# Mutating a minibinder against a Capsicum PLAT domain-containing protein

The target was a PLAT domain-containing protein from Capsicum.

Target sequence: MGVAQVNQFWFHLMFILLSASISSISGDETNNCIYTAYVRTGPFDEDATDSKITLTLYDASGHGIRINNLVTWGGLMGKGYNYFERENLDMFSGKGPCLNGTICKMVLASDGTGRNHEWFCNYVEVTSTGAHKRCSQQLFTVDQWLSTNRSPYQLSATRNNCRRMSDEQQPLYDSESNHVVDVI

Starting minibinder sequence: MKKFRFAVPGGELFLNDPSEEDVDKLLDILQGKYKTFEEALKEFDEIFEDEEDEEELEEKKEILKKRYEKK

Computed backbone of the complex, before any changes:
Amino acid sequence: MGVAQVNQFWFHLMFILLSASISSISGDETNNCIYTAYVRTGPFDEDATDSKITLTLYDASGHGIRINNLVTWGGLMGKGYNYFERENLDMFSGKGPCLNGTICKMVLASDGTGRNHEWFCNYVEVTSTGAHKRCSQQLFTVDQWLSTNRSPYQLSATRNNCRRMSDEQQPLYDSESNHVVDVI
Amino acid sequence: MKKFRFAVPGGELFLNDPSEEDVDKLLDILQGKYKTFEEALKEFDEIFEDEEDEEELEEKKEILKKRYEKK
């Protein structure tokens, strides 16, 4: 990188940063949607978890929302309620940016922490509603342990029902940072 | 007309063409972020002041009240 190219890069970077600053002043989200999630814990002994559960949702274009902690983001069962207990149907609602299309892919993950950290999830059912969208509803059958000690020995489950998904990297909204982050 | 759907124990609530403030308040109500039932009910009544189905609304208020009772 020569001195002349550093100067041009700096000016272009300044221009890009100025544009990004203008776009980000008011939280550059196109629309707000309400997402709901229904999560069924399985019927097995010791299948409950105290772990942090993350749910990430994508549309076919690859735009996504990552809900880093379902309970703190939108738990609806009340203070003192034990989420993800055996046979629970747990309900969550929260706000996030609208995706460009129907949710068709999900990543469900446990951080594997806590005294009870092995979890069997039967399903996750999600809906989204917003100003310009009809209610969208998708069921993701999971029927899997999220555990390092139970087959398939994975702390995550991915369910991809998208007909075709873009290879292009797309922005991912992160519920902890409350803004879009780079996708790795 | 756009409907925003909110899950609640025992069913669902809808807001038709709500303000962003009303959406935020309803989420706070449903997530139990108000200190007392009376505070939550006041905000709930303001959000749904034009609701015509009073029987359904009273059912939802009872669910809200139970969240403030000892388990």

All structures and changes in binding described here came from computation, and none was measured.

## Ala7 to Phe and Pro9 to Leu

Ala7, on the binder's first strand, lay against target Thr36 and Tyr38, while Pro9 in the following loop touched target Met91. Changing them to Phe and Leu was predicted to impair binding, so the starting design remained the current lead. The mutant could not be placed reliably on the target. Larger side chains may have crowded the target's strands, though either mutation could have been responsible.

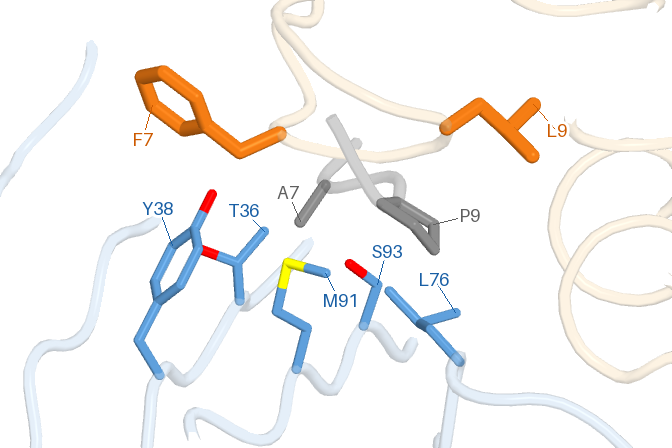
Ala7 to Phe and Pro9 to Leu are overlaid on the earlier pose, with old side chains gray, new ones orange, and target residues including Thr36, Tyr38 and Met91 blue. In every panel, a dashed line is a polar contact in that particular model; the text follows the consensus of the predictions, so the two can differ.

## Lys2 to Gln, Glu20 to Asp and Val23 to Trp

Binder Lys2 touched target Ala131; on the first helix, Glu20 formed a salt bridge with target Lys95 and Val23 met target Ile34. The triple mutant came out behind in the prediction, with no dependable binding arrangement. The shorter Asp might have reached Lys95 less easily, or Trp might have been too bulky beside Ile34.

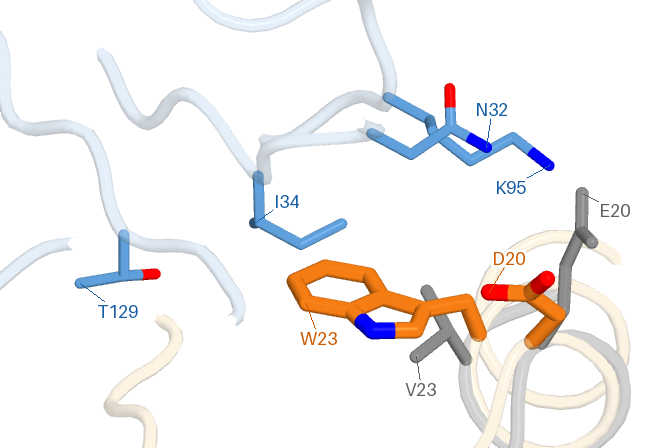
Val23 to Trp and Glu20 to Asp are overlaid on the earlier pose near target Ile34 and Lys95.

## Arg67 to Gln

Arg67, on the binder's third helix, rested against target Leu76 and hydrogen-bonded to its backbone. Gln here was predicted to improve binding, and this mutant became the current lead. Gln67 kept the hydrogen bond without the packing contact, suggesting that a shorter, neutral side chain was enough to pair with this loop's backbone.

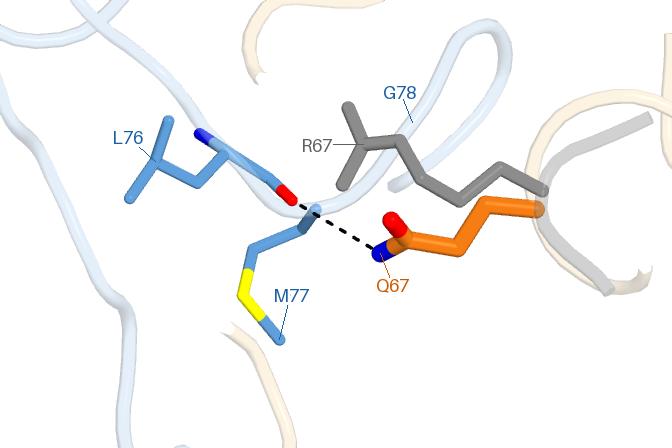
Arg67 to Gln is shown beside target Leu76, Met77 and Gly78, with the old binder overlaid on the new pose.

## Lys71 to Arg

The binder's terminal Lys71 lay against target Lys79, placing two positive charges close together. The predicted effect of Arg was strongly negative, and the mutation was dropped. No trustworthy complex emerged. Since Arg preserved the charge, the contacts did not explain so large a loss.

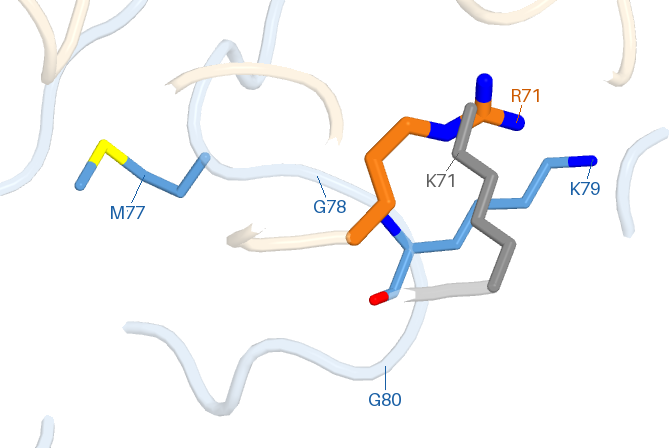
Lys71 to Arg is overlaid on the earlier pose beside target Met77 through Gly80.

## Val8 to Tyr and Pro9 to Phe

In the current lead, loop residues Val8 and Pro9 grazed target Met91, and Pro9 also brushed target Leu76. With both made aromatic, the mutant was predicted to bind far more weakly and was discarded. Its placement was uncertain. The loop may have lacked room for two large rings or needed proline's rigidity.

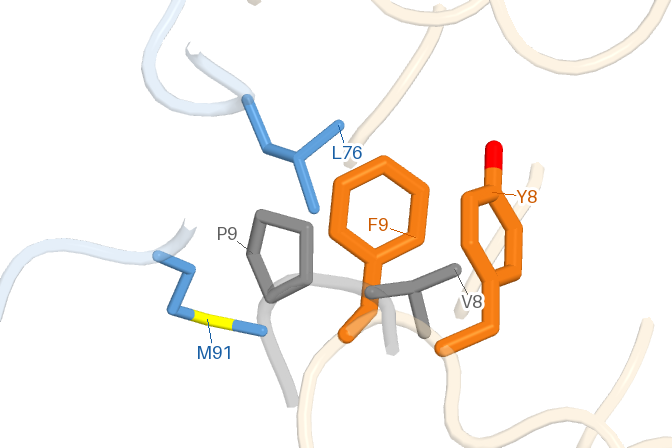
Val8 to Tyr and Pro9 to Phe are overlaid on the earlier pose near target Leu76 and Met91.

## Asp45 to Glu, Glu59 to Gly and Lys71 to Arg

Asp45 and Glu59, on the binder's second and third helices, had no consistent target partners, whereas Lys71 adjoined target Lys79. This mutant came out far behind in the prediction and lacked a reliable pose. Gly can destabilize a helix, but Lys71 to Arg alone had already caused a large setback in this background.

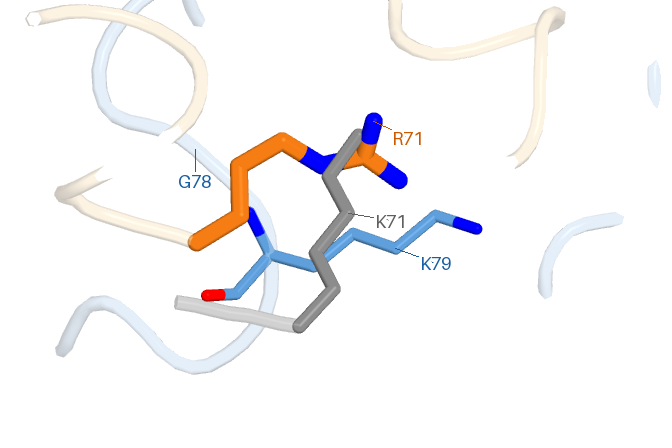
Lys71 to Arg is overlaid on the earlier pose near target Gly78 and Lys79.

## Lys2 to Val, Phe4 to Val and Leu30 to Ser

Binder Lys2 contacted target Ala131 and His132, Phe4 covered target Ile34, Gly130 and Ala131, and Leu30 just reached target Leu76. Together the mutations were predicted to diminish binding greatly, leaving the current lead in place. New contacts could not be assigned. All three side chains shrank, plausibly removing useful nonpolar surface.

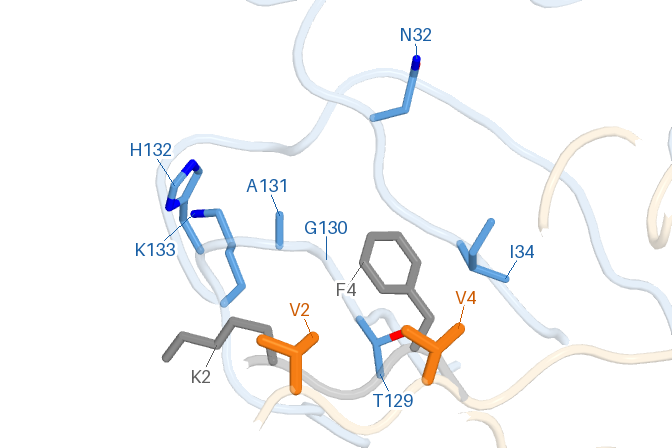
Phe4 to Val and Lys2 to Val are overlaid on the earlier pose near target Ile34, Gly130, Ala131 and His132.

## Phe6 to Ile, Leu27 to Thr and Lys71 to Arg

Binder Phe6 touched target Ile34, Leu27 lay across target Ser93, Gly94 and Lys95, and Lys71 neighbored target Lys79. The predicted effect was strongly negative, with no well-defined complex. Ile and Thr may have covered the target's strands less well, but the accompanying Arg71 obscured their roles.

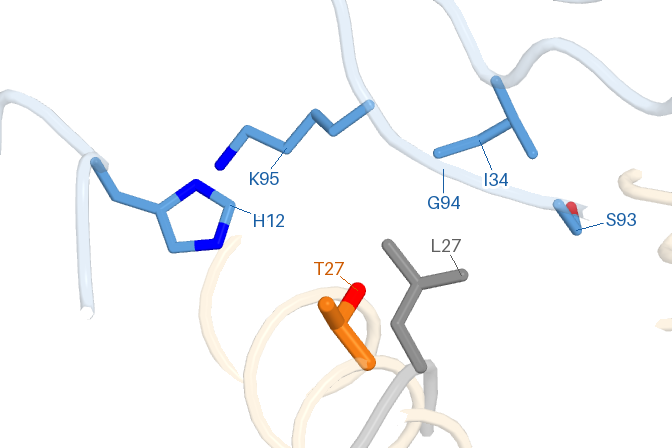
Leu27 to Thr is overlaid on the earlier pose near target Ser93, Gly94 and Lys95.

## Val8 to Leu

Binder Val8 made only glancing contact with target Met91. Leu was predicted to impair binding severely and was not kept. The mutant found no convincing position on the target. So slight a contact offered little explanation, although the compact, beta-branched Val may have helped shape the binder's loop.

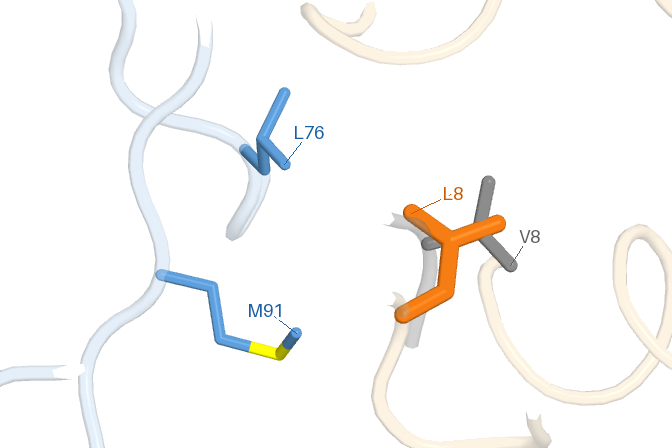
Val8 to Leu is shown near target Leu76 and Met91.

## Ala7 to Pro, Asp24 to Asn and Lys33 to Ala

Binder Ala7 touched target Thr36, Asp24 formed a salt bridge with target Lys95, and Lys33 had no regular partner. The mutant fell far behind the current lead in the prediction, and its pose was unresolved. Pro lacks a backbone NH and may have disrupted the strand, while neutral Asn could not preserve the salt bridge.

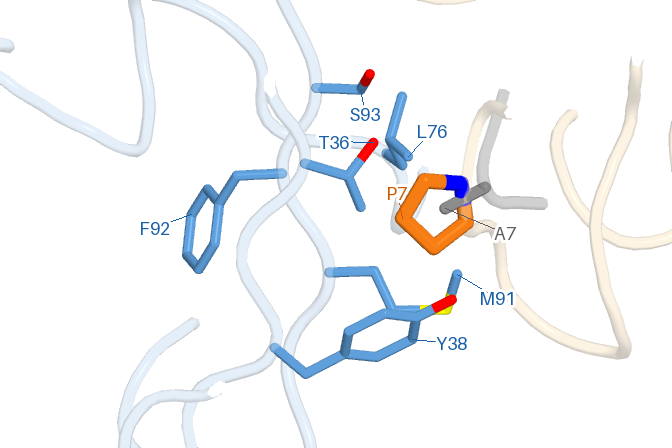
Ala7 to Pro is overlaid on the earlier pose near target Thr36, Tyr38 and Met91.

## Phe4 to Met, Arg5 to Glu and Lys71 to Glu

Binder Phe4 rested on target Ile34, Gly130 and Ala131. Its neighbor Arg5 hydrogen-bonded to target Tyr38 and Thr127, made a backbone hydrogen bond to Thr129, and lay against Thr127, Thr129 and Cys135. Binder Lys71 sat beside target Lys79. The combination was predicted to boost binding, and all three mutations entered the current lead.

Met4 retained target Ile34 and Gly130, Glu5 only skimmed target Thr129 and Cys135, and Glu71 brushed target Lys79 and Gly80. Binder Pro9 settled against target Leu76, while Lys2 left target Ala131. Relief of repulsion near Lys79 may have offset the lost hydrogen bonds, but no mutation's contribution was isolated.

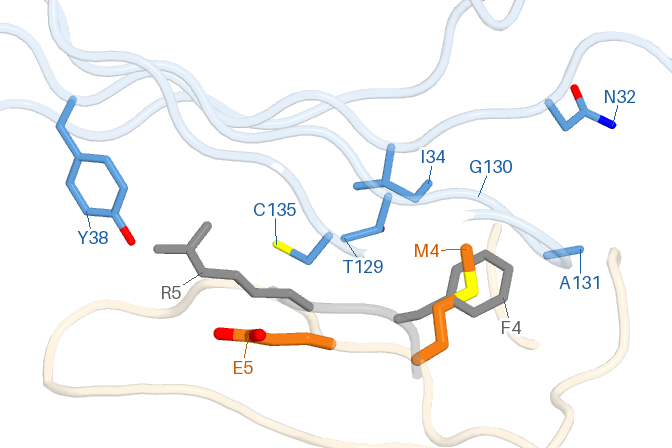
Phe4 to Met and Arg5 to Glu are shown near target Ile34, Tyr38, Thr129 and Gly130.

## Glu20 to Asp, Leu27 to Glu and Leu30 to His

Along the binder's first helix, Glu20 paired with target Lys95, Leu27 contacted target Gly94 and Lys95, and Leu30 grazed target Gly75 and Leu76. The mutant was predicted to bind much more weakly and was set aside. No clear interface formed in the model. Replacing two leucines with polar residues probably made this helix face costlier to bury.

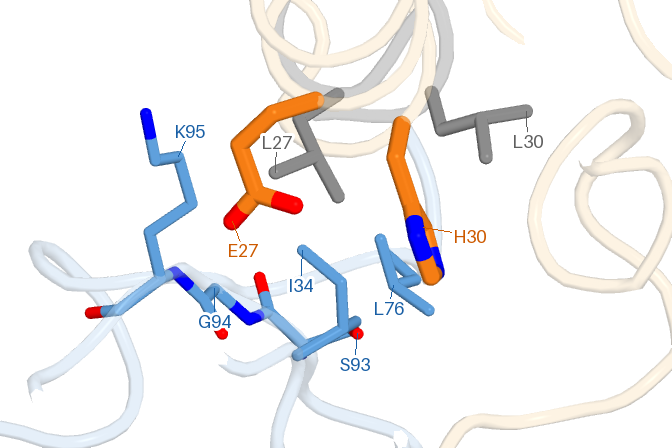
Leu27 to Glu and Leu30 to His are overlaid on the earlier pose near target Leu76, Gly94 and Lys95.

## Lys35 to Tyr

Lys35, in a binder loop, hydrogen-bonded through its backbone to target Lys79. Tyr left predicted binding essentially unchanged and was not adopted. The bond persisted, presumably because it did not depend on the side chain.

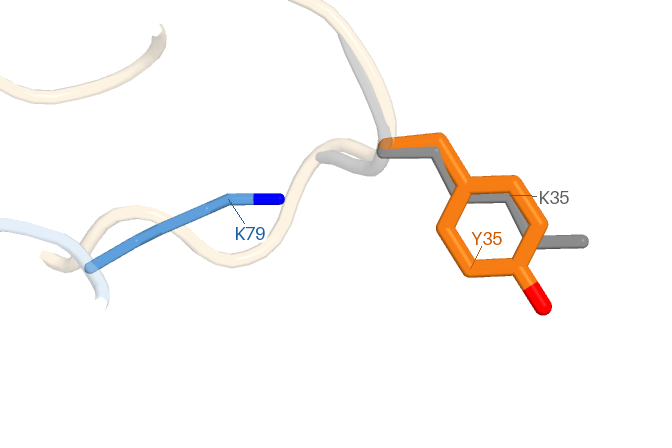
Lys35 to Tyr is shown beside target Lys79, with the old binder overlaid on the new pose.

## Gln31 to Asn

Gln31, on the binder's first helix, touched target Gly74 and hydrogen-bonded to the backbone of target Ser93. Asn was predicted to diminish binding sharply, so Gln stayed. The mutant could not be positioned with confidence. Asn carries the same amide on a chain one carbon shorter, which may have left Ser93 out of reach.

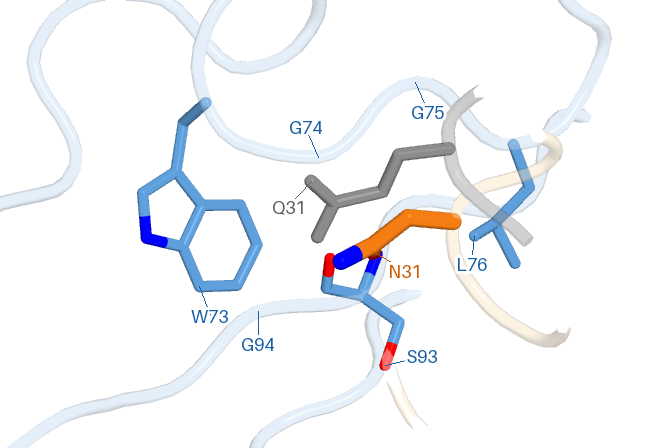
Gln31 to Asn is shown near target Gly74 and Ser93.

## Glu5 to Tyr, Val23 to Met and Leu27 to Asn

Binder Glu5 lightly contacted target Thr129 and Cys135, Val23 met target Ile34, and Leu27 rested on target Gly94 and Lys95. The predicted effect was negative, and the current lead stood.

The binder adopted a different pose. Tyr5 formed backbone-to-backbone hydrogen bonds with target Gly64 and Arg66 and touched Ile65, Pro97 and Leu99. Binder Met23 and Asn27 grazed target Arg66, with Asn27 also near target Asn68. Altering the helix's hydrophobic face may have made the original site less favorable.

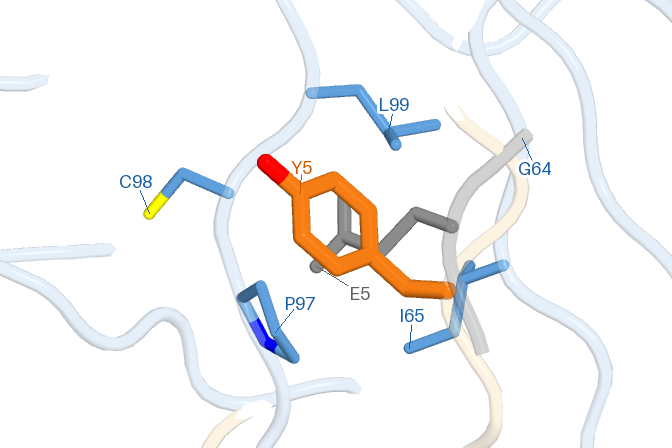
Glu5 to Tyr is shown near target Gly64, Ile65, Pro97 and Leu99, with the old binder overlaid on the new pose.

## Gln31 to His

Binder Gln31 still linked target Gly74 and the Ser93 backbone. The His mutant came out behind in the prediction. His31 preserved both interactions, but binder Tyr68 lost its contact with target Lys79. The local contacts did not explain the decline; perhaps the rigid ring fitted less comfortably than Gln.

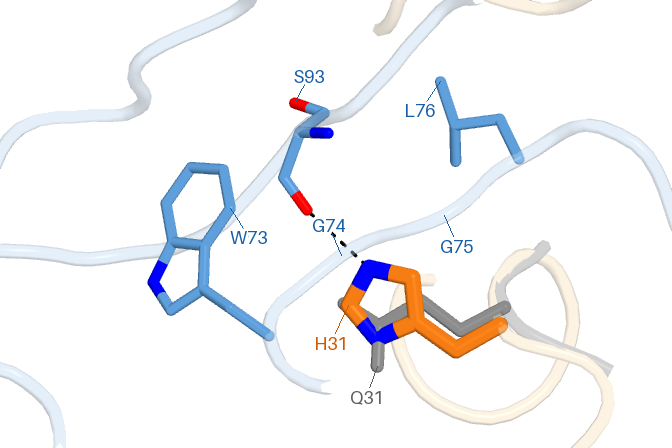
Gln31 to His is shown near target Gly74 and Ser93, with the old binder overlaid on the new pose.

## Leu30 to Trp

Binder Leu30 made marginal contact with target Gly75 and Leu76. With Trp, the mutant was predicted to bind more tightly and became the current lead. Trp30 touched the same residues just as lightly. Binder Lys2 gained target His132, while Phe6 and Tyr68 lost target Ile34 and Lys79, respectively. These shifts did not clearly explain the gain, although Trp might have improved packing within the binder.

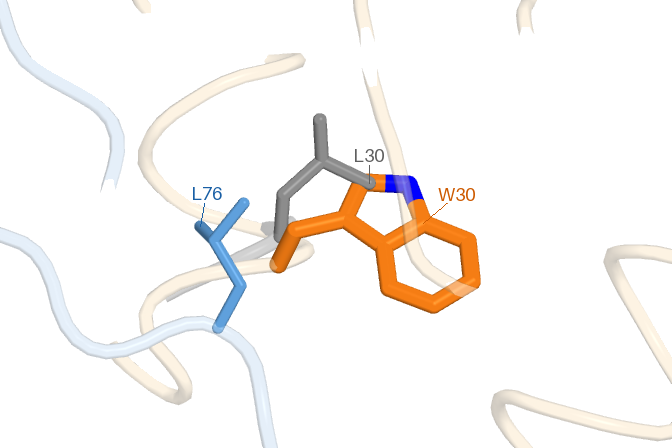
Leu30 to Trp is shown beside target Leu76.

## Glu5 to Arg and Glu71 to Arg

Binder Glu5 skimmed target Thr129 and Cys135, and Glu71 just reached target Gly80. The two charge reversals were predicted to improve binding, and both were kept. Arg5 regained its hydrogen bond to target Tyr38, and Arg71 only brushed target Lys79. Binder Lys2 left target His132, and binder Tyr34 lost a backbone hydrogen bond to target Lys79.

The restored Tyr38 bond may have helped, but the mutations were not separated. Arg71 had been strongly unfavorable earlier, so its effect apparently depended on the surrounding sequence.

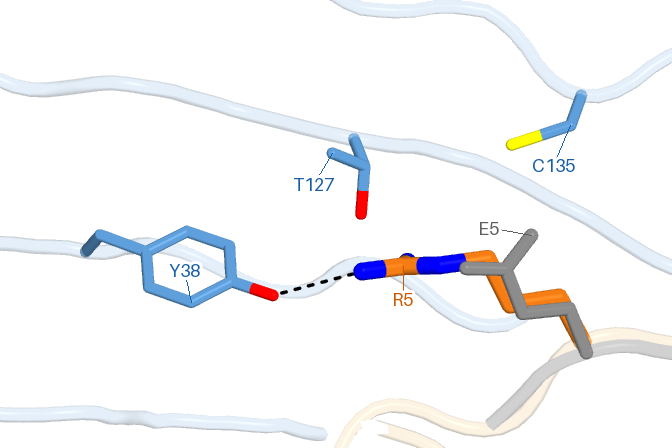
Glu5 to Arg is shown near target Tyr38, Thr127 and Cys135.

## The final design and the target's preferences

The best design carried Phe4 to Met, Leu30 to Trp, Arg67 to Gln and Lys71 to Arg, with Arg5 restored. It came out far ahead of the start in the prediction, with a confidently modelled interface.

Final sequence: MKKMRFAVPGGELFLNDPSEEDVDKLLDIWQGKYKTFEEALKEFDEIFEDEEDEEELEEKKEILKKQYEKR

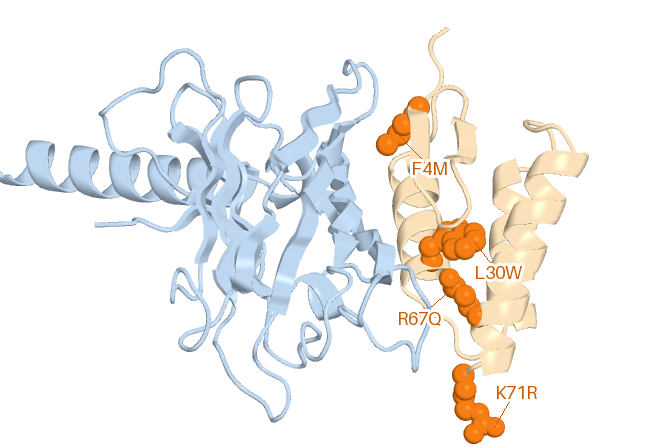
The final complex has the target in pale blue and the binder in pale orange, with side chains that differ from the start as orange spheres.

The predictions favored a binder that covered the target's strands with moderately sized nonpolar side chains: Met4 and Val23 on target Ile34, Ala7 on target Thr36, Pro9 on target Met91 and nearby Leu76, and Leu27 on target Ser93 and Lys95. Polar contacts completed the interface. Acidic Glu20 and Asp24 paired with target Lys95, Arg5 reached target Tyr38, and Gln31 and Gln67 bonded to the backbones of target Ser93 and Leu76.

Single mutations gave the clearest predicted preferences in the binder: Val over Leu at 8, Trp over Leu at 30, Gln over Asn or His at 31, and Gln over Arg at 67. Position 71 followed no simple charge rule. Less certainly, because the mutations came in groups, the predictions favored avoiding bulky residues at 7, 9 and 23, proline at 7, polar residues at 27 and 30, and shortening or neutralizing the acids that faced target Lys95.